The binder covers a surface of the target, a bacterial DUF2442 domain-containing protein, made of short strands and the loops and helices beside them. A run of acidic residues lies next to hydrophobic side chains, with lysine and arginine also present. The binder is an antibody Fv that reaches this surface mainly through its heavy-chain loops.

Target sequence: MATDIWFDQDKLYVNLSDGREIGIPLEWFPRLKNATPEQKSKWKLIGKGIGIHWSEIDEDIAVECLIQPEAFPILL

Starting Fv: VH: QVQLVQSGAEVKKPGASVKVSCKASGYNVTFRVIHWVRQAPGQGLEWMGYIIILIDSAKYNEKFKGKATMTSDTSASTAYMELSSLRSDDTAVYYCARLTPHSRRSHYWGQGTTVTVSS VL: DIVMTQSPSTLSASVGDRVTITCKASQSVGDELAWYQQKPGKAPKLLISDASTLQSGVPSRFSGSGSGTEFTLTISSLQPDDFATYFCQQYDDGLLTFGQGTKLEIK

A model of the two together, with the target as the first chain:
Amino acid sequence: MATDIWFDQDKLYVNLSDGREIGIPLEWFPRLKNATPEQKSKWKLIGKGIGIHWSEIDEDIAVECLIQPEAFPILL
Amino acid sequence: QVQLVQSGAEVKKPGASVKVSCKASGYNVTFRVIHWVRQAPGQGLEWMGYIIILIDSAKYNEKFKGKATMTSDTSASTAYMELSSLRSDDTAVYYCARLTPHSRRSHYWGQGTTVTVSS
Amino acid sequence: DIVMTQSPSTLSASVGDRVTITCKASQSVGDELAWYQQKPGKAPKLLISDASTLQSGVPSRFSGSGSGTEFTLTISSLQPDDFATYFCQQYDDGLLTFGQGTKLEIK
């Protein structure tokens, strides 16, 4: 479950309820990568941390996907 | 512009099983939650659970554990729901849907799949 | 499990009437409540999210209010297109539940 998120230039960071902190390349999510700092800051947790939704860019991400990076296309 | 296109109507006998498909197109939704909802004739909507297509991970409403099995095929961008040991009271329209509670534009429903169970 | 109870189950009204449909939750869901309209043979259509947020393309005669355990959908002046079934739905903890529905019929 996600509890908090923030960004730097290249990554989305997510705190998990089990104490882990994970960093995810923004390149995996083009809508987030191309969003303004204000748009990225407008997020809400879905289902008390099952997902994250950004209303201004209409993007949502199931948090369980972020802990299984091998499921994403290989671009690295 | 997301479209959720479901498989066609099915008529089954009690004790059989059925597998309904839900293909997503127009935008990559494999890393999002896809819900399954049923509606028996003349009845309300009943949440069955959700699946995340990308990782083939499902969460079930307790009522449907043992009845429903949700799976996915990421390469086909498709979610599946299999109903086992069908009974006449499983007769319903089954919907897949992307339900984003905070979005003003991103609620998409499949057209529904009618499953009829009769002897 | 959060139980959503709608009232009334059936409502008869005339074009031009103001109607109100109520939804009660068995425990607090904050503002995490949606209202849907459904016509026969069609999938539900979202009208209101987050208790009061009107969806794009939905006429302004529809409004939602409430928080916690008690919520209201109001249609200020009924039109012929509004005769349908209406559902509330909670999404507070990711385990969705729907109200049983309210059928709005022409008088």

All structures and effects on binding are computed predictions, presumably reasonable but never measured. Numbering is sequential along each chain, and binder residues are marked heavy or light. Each step is compared with the parent sequence, the highest-ranking design up to that point.

## Step 1: heavy 27 and 50

Replacing heavy Tyr27 and heavy Tyr50 with Phe makes predicted affinity fall. In the parent sequence, heavy Tyr27 rests against target Arg31 and hydrogen-bonds to target Glu59, while heavy Tyr50 lies against target Ile50. The variant cannot be placed reliably. Phenylalanine lacks the hydroxyl, so losing the bond to Glu59 is a plausible cost, but the replacements are not separated here.

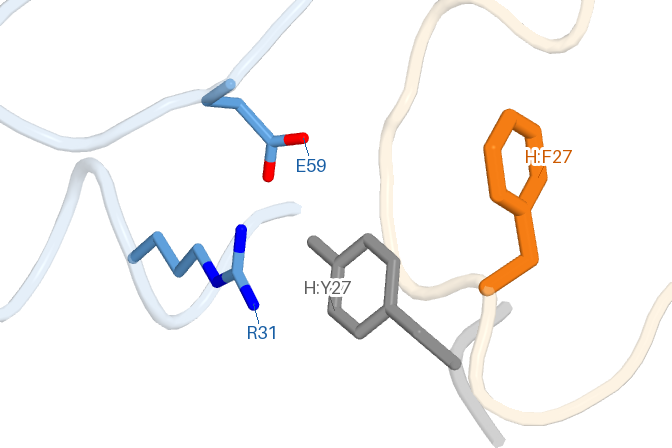
Heavy Tyr27 to Phe, laid onto the earlier design's pose, with the old side chain gray, the new one orange, and target Arg31 and Glu59 blue. Throughout, dashed lines are the polar contacts of just the one model drawn; the description keeps to bonds found in a majority of the models.

## Step 2: heavy 52 and 54

The variant with heavy Ile52 to Leu and heavy Leu54 to His ranks far lower. Heavy Ile52 originally meets target Ala62, and heavy Leu54 sits among target Cys65, Ala71 and Phe72. The new contacts are uncertain. A polar imidazole may suit this hydrophobic patch poorly, though the altered branching at heavy 52 could also be responsible.

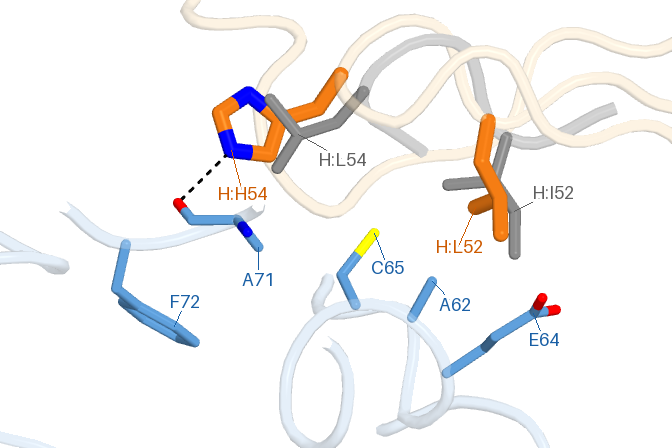
Heavy Leu54 to His and Ile52 to Leu, with target Ala62, Glu64, Cys65, Ala71 and Phe72.

## Step 3: heavy 32

With heavy Arg32 to Lys, predicted affinity rises, and the replacement is carried forward. The arginine forms salt bridges with target Glu59 and Asp60 but also brings its charge close to target Arg31. Lysine keeps the bridges, avoids that close approach and hydrogen-bonds to the Asp60 backbone, so its compact charged group probably fits better. Elsewhere, heavy Pro101 gains contact with target Ile46, and heavy His102 bonds to the backbone of target Leu45.

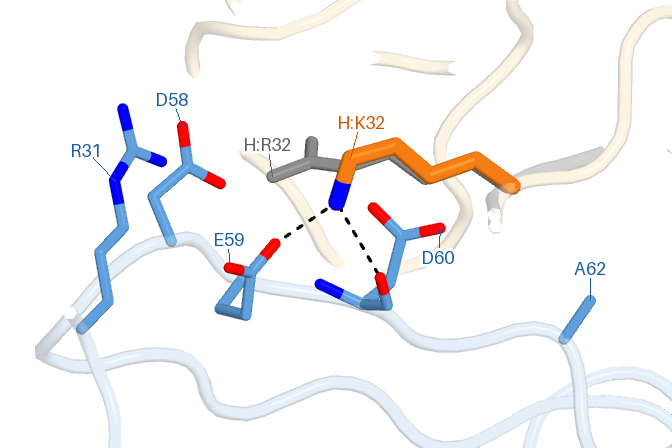
Heavy Arg32 to Lys, with target Arg31, Glu59 and Asp60.

## Step 4: heavy 31

Heavy Phe31 to Tyr ranks higher and enters the parent sequence. Either ring nestles among target Phe29, Glu59, Ile61, Cys65 and Phe72, and the main-chain hydrogen bond with target Ala62 persists. Tyrosine adds a hydrogen bond to Glu59, which likely explains the gain: the hydroxyl finds a polar partner without sacrificing the ring's packing.

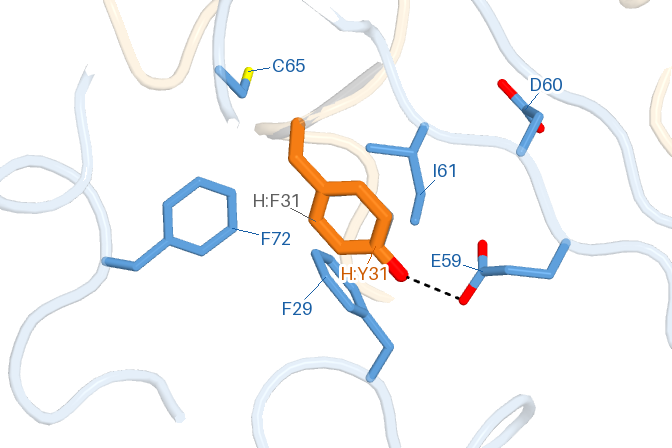
Heavy Phe31 to Tyr, among target Phe29, Glu59, Ile61, Cys65 and Phe72.

## Step 5: heavy 32 and light 92

Predicted affinity falls steeply when heavy Lys32 to Pro is combined with light Asp92 to Tyr. The lysine pairs with target Glu59 and Asp60, and the aspartate with target Lys48. No dependable structure of the new complex emerges, but neither incoming residue can form a salt bridge, and proline may also distort the loop. Either replacement could account for the loss.

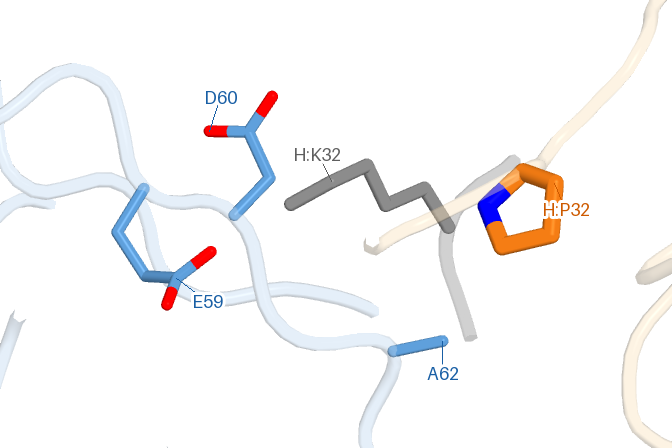
Heavy Lys32 to Pro, with target Glu59, Asp60 and Ala62.

## Step 6: heavy 33 and 102

Together, heavy Val33 to Phe and heavy His102 to Tyr rank higher, and both are kept. Valine only grazes target Ala62, whereas phenylalanine spreads across target Ile46, Ile50, Gly51 and Ala62. At heavy 102, contact shifts from target Lys44 to His53. Covering more hydrophobic surface is an attractive explanation, although this step cannot divide the credit.

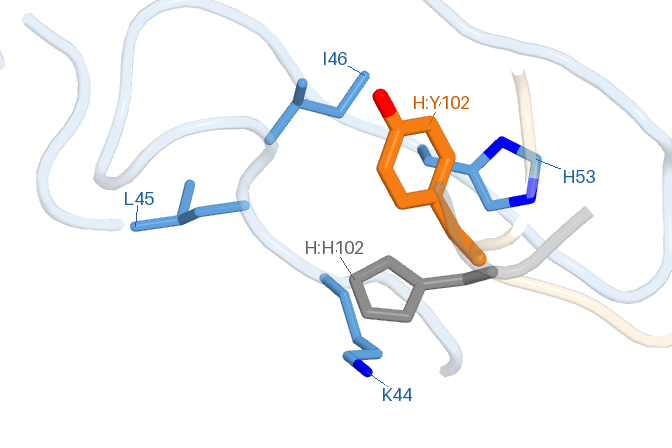
Heavy His102 to Tyr, with target Lys44, Leu45, Ile46 and His53.

## Step 7: heavy 98

Heavy Arg98 to Lys leaves predicted affinity essentially unchanged, so arginine stays. Both side chains form a salt bridge with target Asp60. Unlike heavy 32, this position appears indifferent to which group supplies the positive charge.

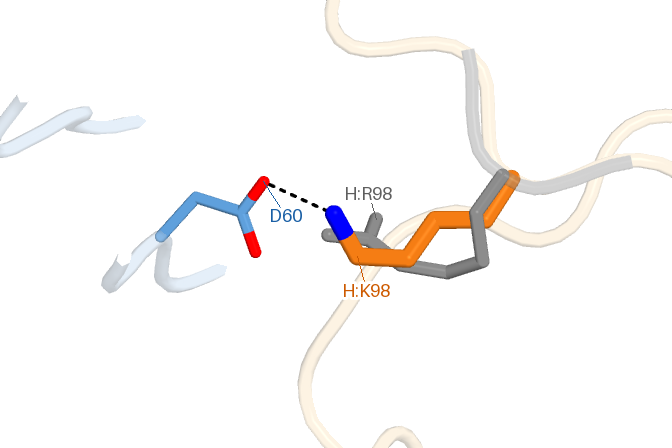
Heavy Arg98 to Lys, beside target Asp60.

## Step 8: heavy 100 and 102

Heavy Thr100 to Val with heavy Tyr102 to His ranks level with the parent sequence, which is retained. Threonine scarcely reaches target Asp60, while valine lies against both Asp60 and His53. The restored histidine keeps the His53 contact, meets target Lys44 and bonds to the Leu45 backbone, and heavy Pro101 picks up target Ile46. These extra contacts bring no net benefit. The result hints that heavy Phe33 matters more than heavy Tyr102 in step 6, unless the valine masks a loss here.

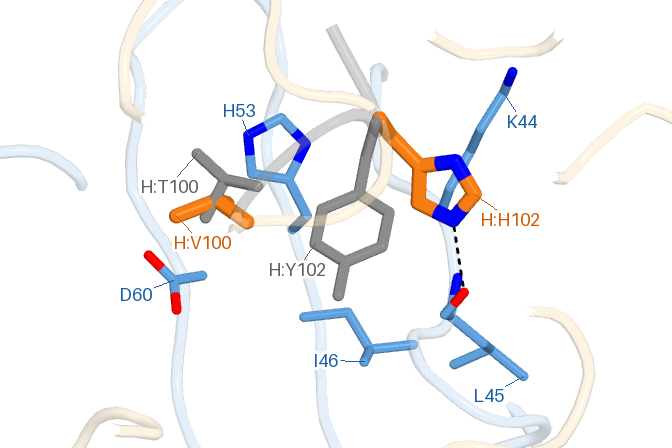
Heavy Tyr102 to His and Thr100 to Val, with target Lys44, Leu45, Ile46, His53 and Asp60.

## Step 9: heavy 105

The ranking hardly moves with heavy Arg105 to Gln, and the replacement is not kept. Arginine only brushes target Glu56 and Asp58, and glutamine only Asp58. Despite its acidic neighbours, the arginine forms no salt bridge, which may be why its charge is dispensable.

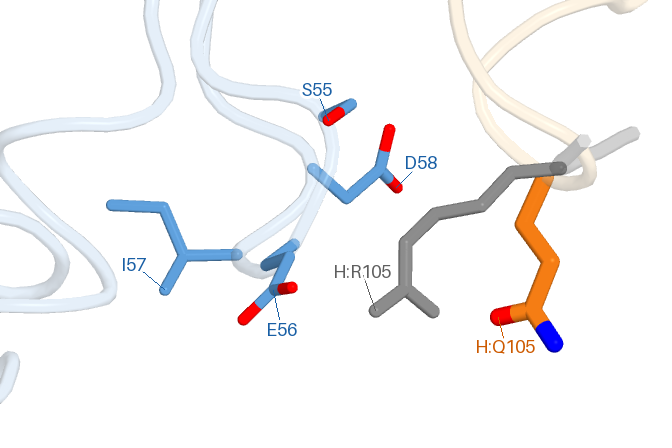
Heavy Arg105 to Gln, near target Glu56 and Asp58.

## Step 10: heavy 52 and light 94

When heavy Ile52 to Asn accompanies light Gly94 to Val, predicted affinity falls sharply. Heavy 52 exchanges its contact with target Ala62 for one with Cys65. Light 94, previously just within reach of target Gly47 and Ile50, now rests on Ile50. A polar amide may be costly to bury, or valine may strain a loop that needs glycine's flexibility. As in step 2, the loss of heavy Ile52 is not tested alone.

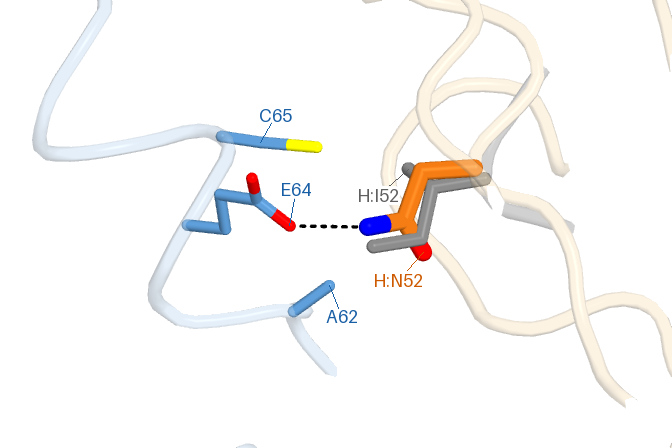
Heavy Ile52 to Asn, with target Ala62, Glu64 and Cys65.

## Step 11: heavy 27 and 33

The pairing of heavy Tyr27 to Gln with heavy Phe33 to Trp ranks lower. Glutamine gives up the tyrosine's contacts with target Arg31 and Glu59 and finds no lasting substitute. Tryptophan covers the same target residues as phenylalanine, but heavy Tyr50 loses touch with target Ile50. The cost could come from the missing tyrosine, from crowding by the larger indole, or from both.

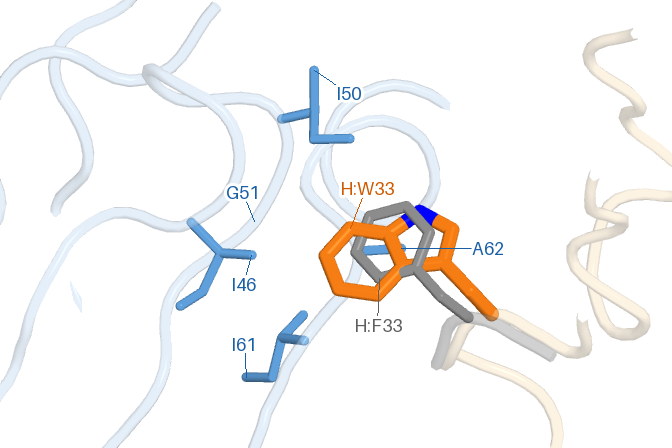
Heavy Phe33 to Trp, with target Ile46, Ile50, Gly51 and Ala62.

## Step 12: heavy 105

Predicted affinity holds steady with heavy Arg105 to His, and the parent sequence stands. The imidazole settles against target Asp58, which arginine only skims. This closer contact apparently adds little.

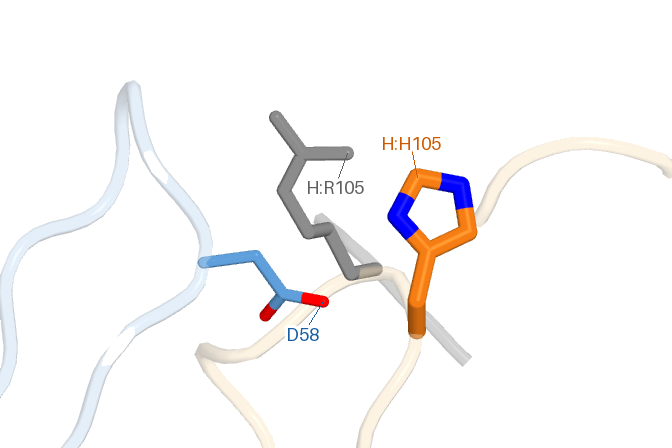
Heavy Arg105 to His beside target Asp58, with the old binder laid onto the new pose.

## Step 13: heavy 57

Heavy Ser57 to Ile ranks about the same and is not adopted. Serine hydrogen-bonds to target Glu64, whereas isoleucine leans against that residue. Glutamate offers both a carboxylate and a short aliphatic stem, so one kind of contact may compensate for the other.

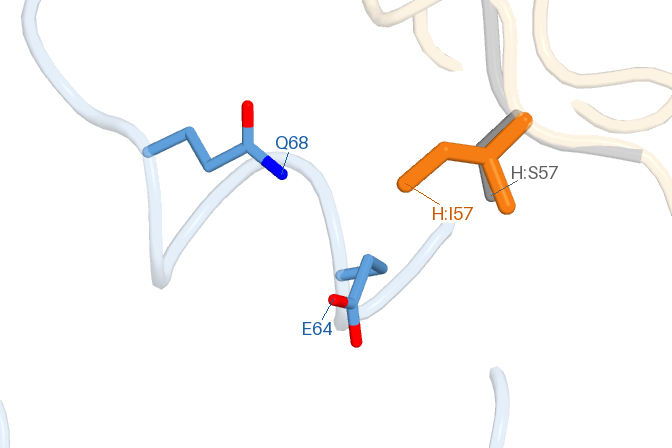
Heavy Ser57 to Ile, with target Glu64 and Gln68.

## Step 14: heavy 105

Heavy Arg105 to Gly makes no appreciable difference to predicted affinity, and arginine remains. The marginal contacts with target Glu56 and Asp58 disappear with the side chain. Since glutamine, histidine and glycine all rank alongside arginine, this position probably contributes little to the interface.

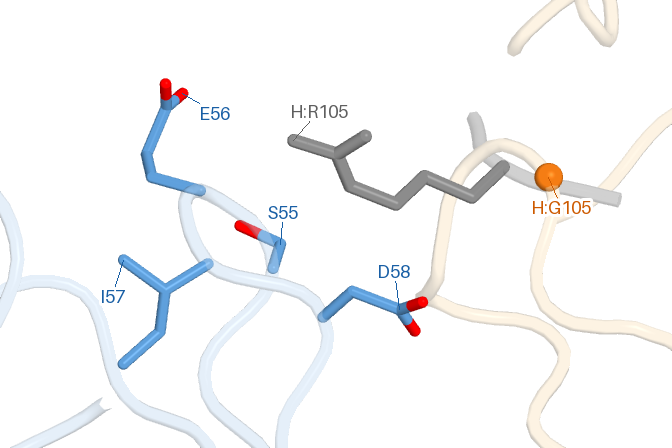
Heavy Arg105 to Gly, with target Ser55, Glu56, Ile57 and Asp58.

## Step 15: heavy 50

On its own, heavy Tyr50 to Phe ranks on a par with the parent sequence, which keeps tyrosine. Either ring lies against target Ile50, so the hydroxyl seems unnecessary. This points to heavy Tyr27 to Phe as the likelier cause of the fall in step 1, although the parent sequence differs between the two steps.

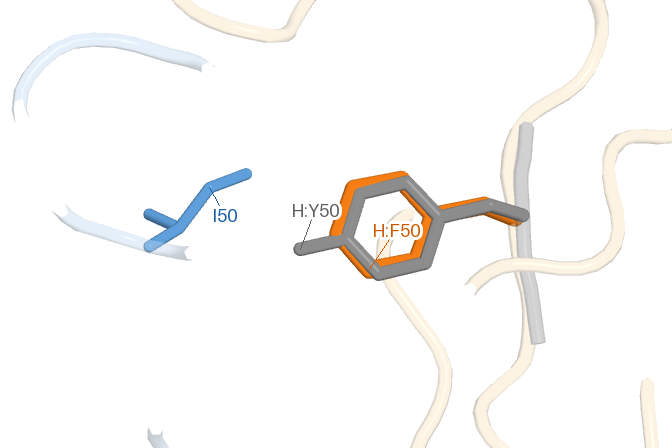
Heavy Tyr50 to Phe, beside target Ile50.

## Step 16: heavy 33

With heavy Phe33 to Arg, the design ranks far lower and is set aside. Arginine still meets target Ile50 and Ala62 and adds a hydrogen bond to the Ile50 backbone, but it no longer covers target Ile46 or Gly51. Heavy Tyr50 also loses target Ile50, while heavy Ile52 gains target Glu64. The new contacts probably cannot repay the cost of putting a charge on a hydrophobic patch in place of a ring.

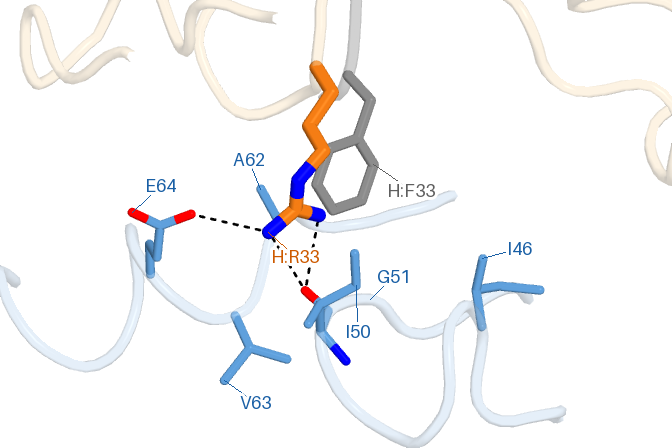
Heavy Phe33 to Arg, with target Ile46, Ile50, Gly51, Ala62 and Glu64.

## The resulting interface

The best design overall is that of step 6, which ranks far higher than the start. Its replacements all lie in the heavy chain: Phe31 to Tyr, Arg32 to Lys, Val33 to Phe and His102 to Tyr. Its interface is predicted with confidence.

Final Fv: VH: QVQLVQSGAEVKKPGASVKVSCKASGYNVTYKFIHWVRQAPGQGLEWMGYIIILIDSAKYNEKFKGKATMTSDTSASTAYMELSSLRSDDTAVYYCARLTPYSRRSHYWGQGTTVTVSS VL: DIVMTQSPSTLSASVGDRVTITCKASQSVGDELAWYQQKPGKAPKLLISDASTLQSGVPSRFSGSGSGTEFTLTISSLQPDDFATYFCQQYDDGLLTFGQGTKLEIK

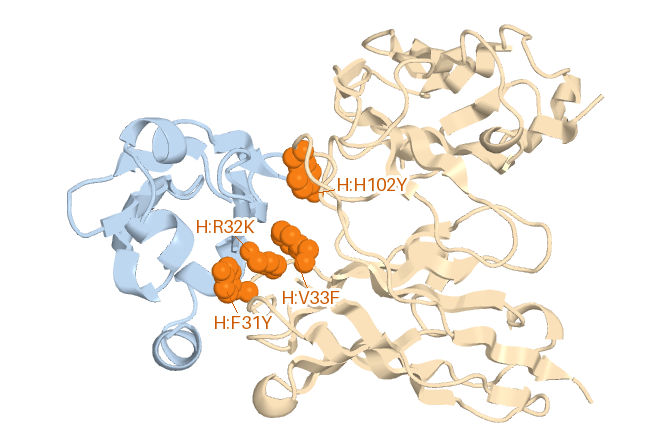
The whole final complex, with the target pale blue, the binder pale orange and the side chains that differ from the start as orange spheres.

The predictions favor an interface built around the first heavy-chain loop. Tyrosine at heavy 31 combines hydrophobic packing with a hydrogen bond to target Glu59. Lysine at heavy 32 engages target Glu59 and Asp60 while staying clear of Arg31, and phenylalanine at heavy 33 covers the patch around target Ile46 and Ile50. Tyrosine also appears preferable at heavy 27.

Around this core, the predictions favor keeping aliphatic residues at heavy 52 and 54, though that evidence comes only from paired replacements. The modelled interface also matches charges, with arginine or lysine at heavy 98 facing target Asp60, and light Asp50 and Asp92 facing target Lys44 and Lys48, respectively. Heavy 50, 57 and 105 tolerate the single replacements tried, as heavy 100 and 102 do their joint one. The clearest thing to avoid is arginine at heavy 33, followed, less certainly, by polar residues at heavy 52 and 54 and by removal of the salt bridges at heavy 32 and light 92.